The target is a DUF3211 domain-containing protein from Stygiolobus.

Target sequence: MWVNERLSFSPLLYRMLTKPEFFIPLTWHFHVFEKKSDNEYIVFLYPYETTENVKVGEQLQKYILTISSSSEGLKYIVEEQKGKVRYNFIISAISTGRNLNIMVGVEKKGIFSSVPVEPKHILEHISNNLKYLKVD

Starting binder: EFDLEEQLRFFIRIARSIIRSAERQGTERSRRVIKALRPFIREFREFLESGNLDSPEAKREIREFLELILD

Predicted starting complex, target first:
Amino acid sequence: MWVNERLSFSPLLYRMLTKPEFFIPLTWHFHVFEKKSDNEYIVFLYPYETTENVKVGEQLQKYILTISSSSEGLKYIVEEQKGKVRYNFIISAISTGRNLNIMVGVEKKGIFSSVPVEPKHILEHISNNLKYLKVD
Amino acid sequence: EFDLEEQLRFFIRIARSIIRSAERQGTERSRRVIKALRPFIREFREFLESGNLDSPEAKREIREFLELILD
Repeated sequence: MWVNERLSFSPLLYRMLTKPEFFIPLTWHFHVFEKKSDNEYIVFLYPYETTENVKVGEQLQKYILTISSSSEGLKYIVEEQKGKVRYNFIISAISTGRNLNIMVGVEKKGIFSSVPVEPKHILEHISNNLKYLKVD
Repeated sequence: EFDLEEQLRFFIRIARSIIRSAERQGTERSRRVIKALRPFIREFREFLESGNLDSPEAKREIREFLELILD
């Protein structure tokens, strides 16, 4: 299932959205844990928006973030390492240069798998967070 | 409606995410990033606690923060 939203283009916004440490926390309770390379990160899904509430020994859902570029834009893939869930985020500048498009999708293996959060809720969360990036 | 309190909380969340990622890397550059960002977290918390959300100081600190994380 895919959902998308079109936003006013800003060079500042686009640059921020293309940095995983900035983008991933906007999507839900995902948090970049470790950079493995320019195109691969370890990401955890946290039970809360901040990591301060996670106790020692608490089991977190581990994801692998892969980043790729194409003619369609910048793509983040956030996939459970041994799990059944893969999130896709595509950030693209629309050809007129006036808009950004953010697409969110999820793929799951098996009909009994559940997703931690639905793509439409992720997109709503991103949109709400992005309201606060404006200065003056 | 634009909410200045939520804006500062959002920026604190972003700063913490960057710091946590940097702590895992353990490089000299990562340590510089942490050193540069921690003062902003303290300042933003102070603005939230005092209610000083719409002052020239708060706006200046926000601009400086954004310039830092984009650099």

Every structure and binding outcome here is predicted by computer, and none has been measured.

Round 1 applies E6->A + S21->M + A58->V + L66->I to the binder. The result is a far better predicted binder and becomes the working design. The start has no reliable placement on the target, but now, from helix 1, A6 meets target Y132 and M21 lies against target E21 and V32 through K35. In helix 3, I66 meets target L12 and M16, while V58 has no consistent partner. The new nonpolar packing probably helps, though no single change can be credited.

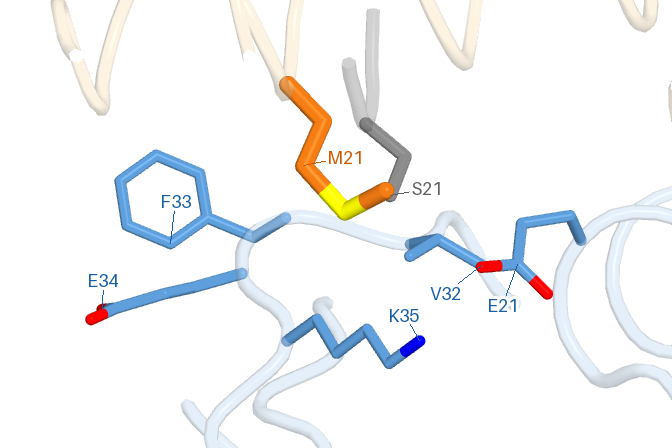
S21->M beside target E21 and V32 through K35, with the old side chain gray, the new one orange and target residues blue. Here and below, any dashes link polar atoms that lie close in one sampled model; only those that persist from model to model count as bonds in the text.

Round 2 tries F10->Y + I14->E + R16->Q + L70->F and gives a much poorer predicted binder, with no dependable docking. In the working design, F10 and I14 cover a hydrophobic patch around target F22 and P25, R16 forms a salt bridge with target E52, and L70 rests on target R15 and M16. Burying a glutamate in that patch is a plausible cost, but the other changes may contribute.

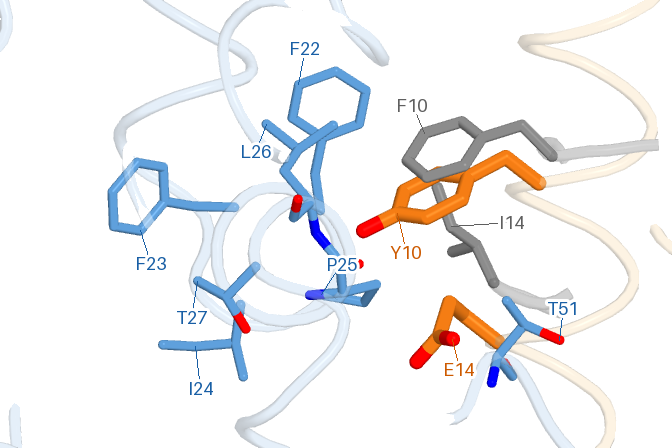
F10->Y and I14->E overlaid on the earlier pose, near target F22 through T27.

In round 3, I18->A makes a poorer predicted binder. Isoleucine reaches from helix 1 to target E21, whereas alanine holds no stable contact, and binder R13 also leaves target T51. Position 18 seems to need more than a methyl group to span the gap.

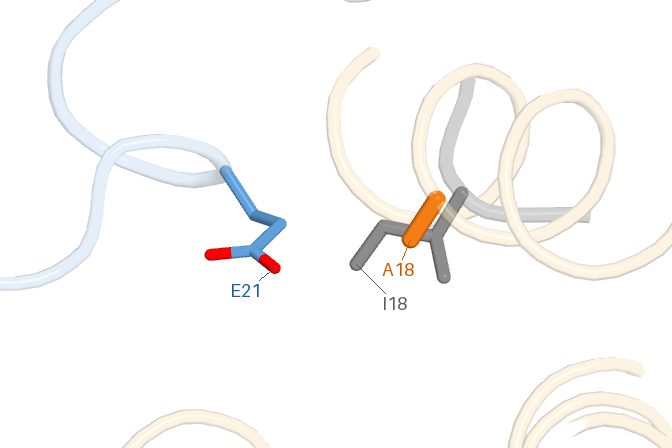
I18->A beside target E21.

Round 4 combines E1->D + I14->T + R20->A + I66->T, and the predicted binder is far poorer. T14 only grazes target E21 and F22, where isoleucine sat firmly on F22 and P25. A20 gives up a hydrogen bond to target N53, and D1 loses an already faint contact. T66 keeps target M16 and trades L12 for V135. Smaller, more polar side chains at 14 and 66 probably cover these greasy surfaces less well.

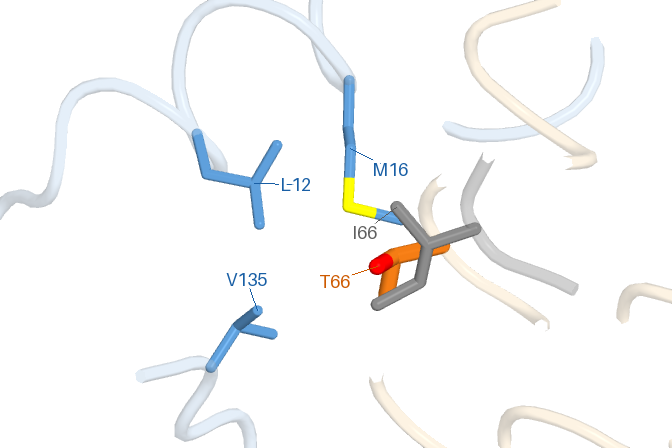
I66->T among target L12, M16 and V135.

Round 5 tests R24->L, which yields a much poorer predicted binder. The helix 1 arginine lies along target F33 and hydrogen-bonds to its backbone, while leucine hardly reaches it. Farther away, binder F10 slips off target P25 and gains N129. Arginine's length and charged tip may both suit this site beside the acidic target E34.

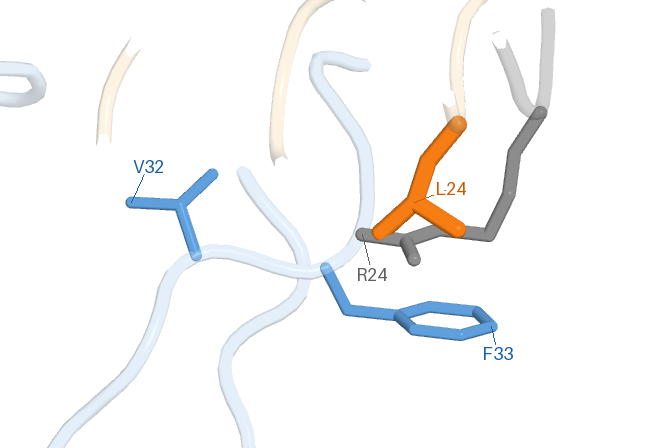
R24->L beside target V32 and F33.

With R13->L + R16->S + R24->Y + Q25->N, round 6 produces a far poorer predicted binder that cannot be placed with confidence. The original helix 1 side chains reach target T51, E52 and the backbones of F33 and K35, respectively. Removing three arginines and shortening a glutamine plausibly strips away too many long polar links, though their separate shares are unknown.

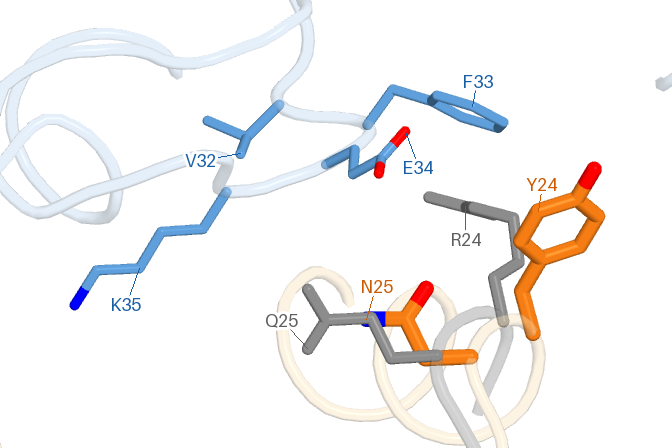
R24->Y and Q25->N overlaid on the earlier pose, beside target V32 through K35.

Round 7 brings L4->P + R16->K + S17->G + I18->T. This is a better predicted binder, and all four changes carry forward. Their own contacts hardly differ: K16 keeps the salt bridge to target E52, T18 still meets target E21, G17 skims target V32, and P4 has no regular partner. Elsewhere, binder R13 and R20 gain hydrogen bonds to the target backbone at E49 and V32, while binder R24 loses its bond to F33 and binder F10 leaves target F22. Helix 1 may settle a little differently, but the contacts offer no clear cause for the gain.

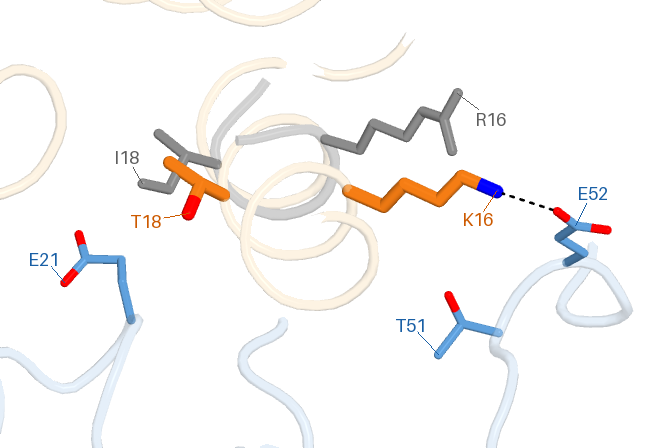
I18->T and R16->K with target E21, T51 and E52.

A poorer predicted binder comes from L70->Y in round 8. Near the end of helix 3, leucine nestles against target R15, M16 and F22. Tyrosine keeps R15 but exchanges the two hydrophobic partners for target K19, and binder R24 loses a salt bridge to target E34. The larger, polar-tipped ring probably fits this spot less well.

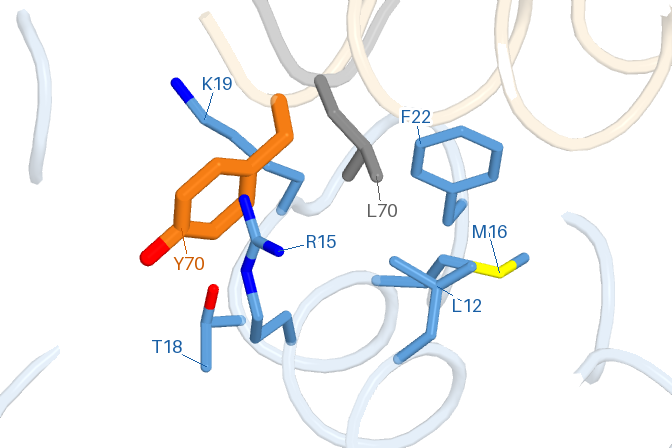
L70->Y near target R15, M16, K19 and F22.

Round 9 makes the single change F11->E, and the variant is a far poorer predicted binder. Phenylalanine in helix 1 presses on target F22 and L133, whereas the glutamate variant finds no convincing position. A charge is costly to remove from water, and these nonpolar partners presumably offer nothing in return.

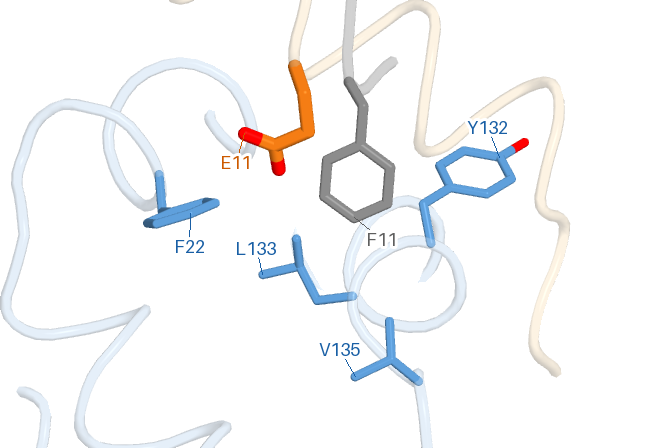
F11->E overlaid on the earlier pose, near target F22, Y132, L133 and V135.

Round 10 tries F2->V, giving a better predicted binder that becomes the working design. In the binder's N-terminal loop, phenylalanine only brushes target K131, while valine settles against both K131 and Y132. The compact side chain seems easier to seat here. The salt bridge from binder K16 to target E52 disappears, as do hydrogen bonds from binder R13 and R20 to target E49 and T51, which suggests that these links are dispensable.

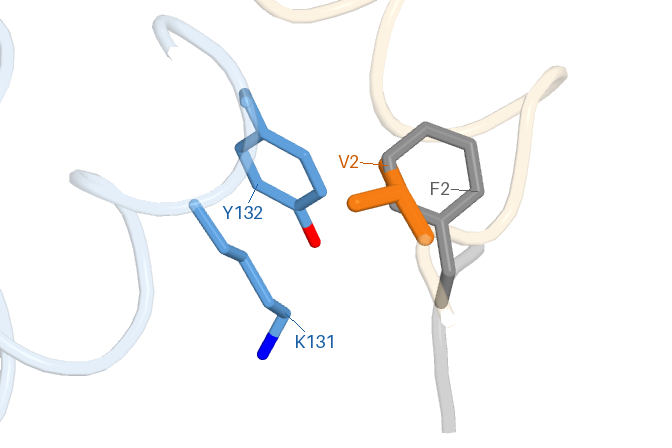
F2->V beside target K131 and Y132.

In round 11, D3->R + F10->Q + G17->W + R24->L leaves a much poorer predicted binder. F10 spans target P25, L26, N129, Y132 and L133, but glutamine offers just a hydrogen bond to N129. W17 gains packing around target H31 and Y46, R3 remains marginal, and L24 keeps target F33 while swapping E34 for V56. Losing the aromatic ring at 10 is a likely cost, although R24->L was already harmful alone.

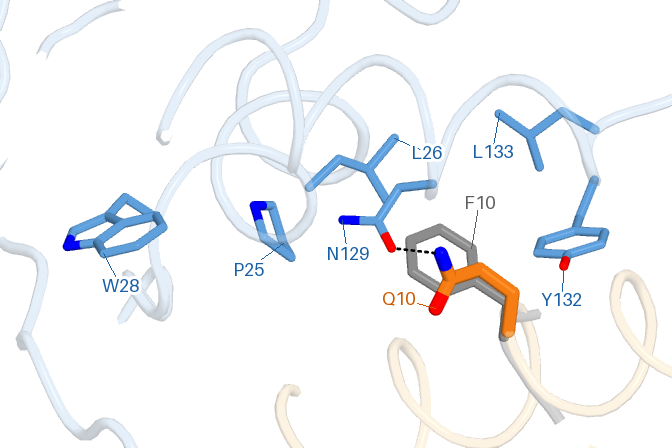
F10->Q among target P25, L26, N129, Y132 and L133.

Round 12 introduces Q7->M + F11->M + I66->E + E67->N. The predicted binder is far poorer, with no trustworthy arrangement on the target. Methionine cannot make Q7's hydrogen bond to the target Y132 backbone, and it lacks the ring that F11 sets against target L133 and V135. E66 puts a charge where isoleucine meets target M16, F22 and V135. Any of these could matter, probably more than losing E67's glancing contacts.

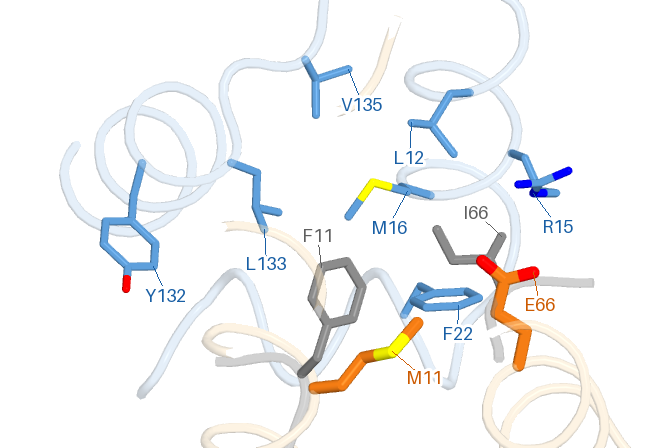
I66->E and F11->M near target M16, F22, L133 and V135.

Round 13, I14->F + R24->K + Q25->M + I66->M, gives a much poorer predicted binder, and it shifts on the target. F14 holds target P25 but loses F22, K24 only skims target F33 and nearby residues, and M25 forfeits the hydrogen bond to the target K35 backbone. M66 trades target V135 for L133, and binder F10 comes off target P25 and L26. Three of the changes preserve chemical class, so shape may matter as well as polarity.

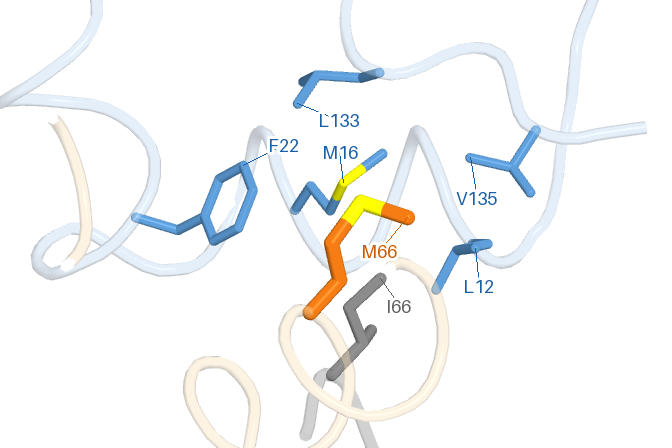
I66->M among target M16, F22, L133 and V135.

For round 14, the changes are R13->T + M21->Y + E23->L + E49->A, and the outcome is a far poorer predicted binder without a settled placement. In the working design, R13 lies against target W28 and bonds to its backbone, while M21 fits among target E21, V32, F33, E34 and Y41. Binder E23 and E49 have no lasting contacts. Threonine may be too short, or tyrosine too rigid to replace methionine, but neither is tested alone.

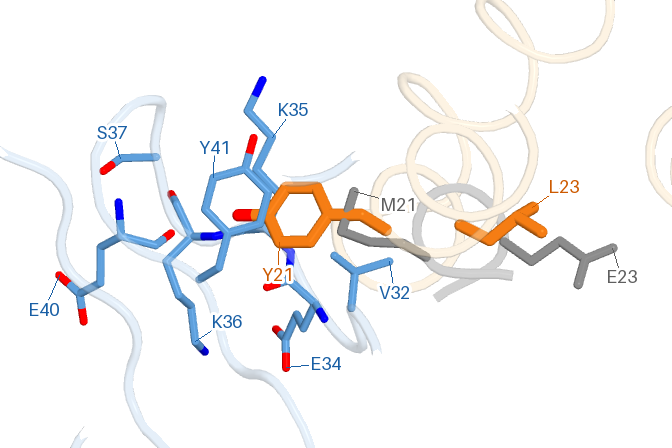
M21->Y and E23->L overlaid on the earlier pose, near target V32, E34, K35 and Y41.

Round 15 tests R24->I, a much poorer predicted binder. Arginine lies across target F33 and E34, while isoleucine retains only E34. The working design already lacks the hydrogen bond to F33, so losing it cannot be the reason. Taken with the leucine result, this points to a need for reach, positive charge or both.

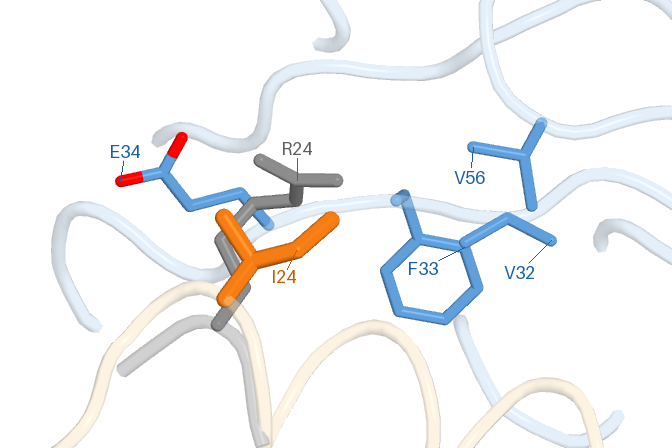
R24->I near target V32, F33, E34 and V56.

In round 16, F11->P + T18->D + I62->Y + E67->V produces a far poorer predicted binder, and no reliable complex emerges. Proline removes the ring that meets target L133 and V135 and may kink helix 1, while D18 brings a like charge toward target E21. These look more suspect than the changes at 62 and 67, where the original residues touch the target only lightly.

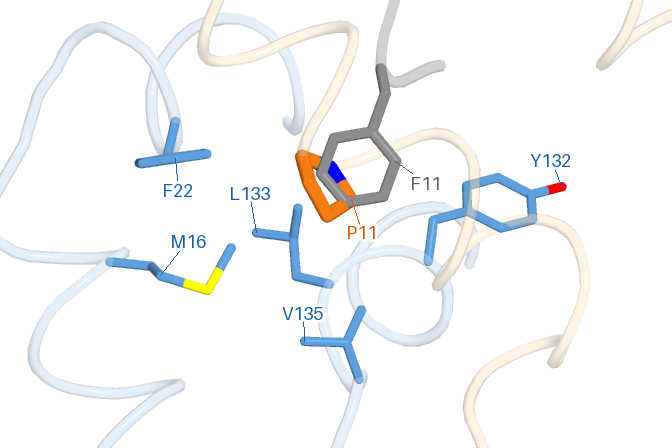
F11->P overlaid on the earlier pose, near target F22, L133 and V135.

Round 17 makes F65->R, and the predicted binder is much poorer. The helix 3 phenylalanine merely grazes target F22, and arginine makes no persistent contact. Binder V2 and T18 also lose target Y132 and E21, respectively. So faint a direct contact hardly explains the drop; F65 may instead help hold the binder's helices together.

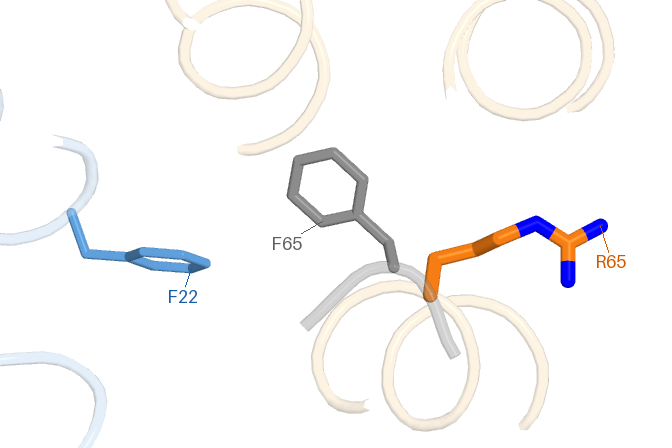
F65->R beside target F22.

The best design overall is the working design from round 10, which carries F2->V + L4->P + E6->A + R16->K + S17->G + I18->T + S21->M + A58->V + L66->I. It is a far better predicted binder than the start, with a confidently modelled interface.

Final binder: EVDPEAQLRFFIRIAKGTIRMAERQGTERSRRVIKALRPFIREFREFLESGNLDSPEVKREIREFIELILD

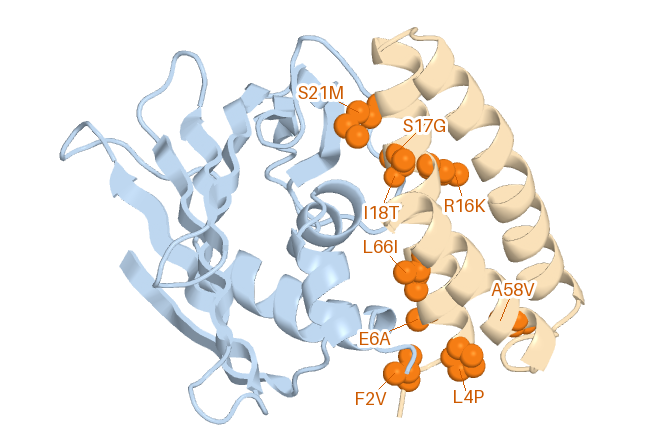
The final complex, with the target pale blue, the binder pale orange and side chains that differ from the start as orange spheres.

Against this target, the predictions favor a hydrophobic face built from two helices. Binder F10, F11 and I14 in helix 1, with I66, I69 and L70 in helix 3, cover target M16, F22, P25, L26, L133 and V135. Aromatic rings appear to suit 10 and 11, and branched aliphatic chains the others. Compact V2 and A6 sit by target Y132, flexible M21 lies against the strand around target F33, and position 18 needs enough side chain to reach target E21. Around this face, binder Q7, R13 and Q25 hydrogen-bond to the target backbone, and arginine is preferred at 24.

Single changes argue against charge at binder positions 11 and 65, alanine at 18, leucine or isoleucine at 24, and tyrosine at 70. Combined changes suggest, less firmly, that the predictions also favor keeping polar side chains away from 10, 14 and 66, and proline out of the middle of helix 1.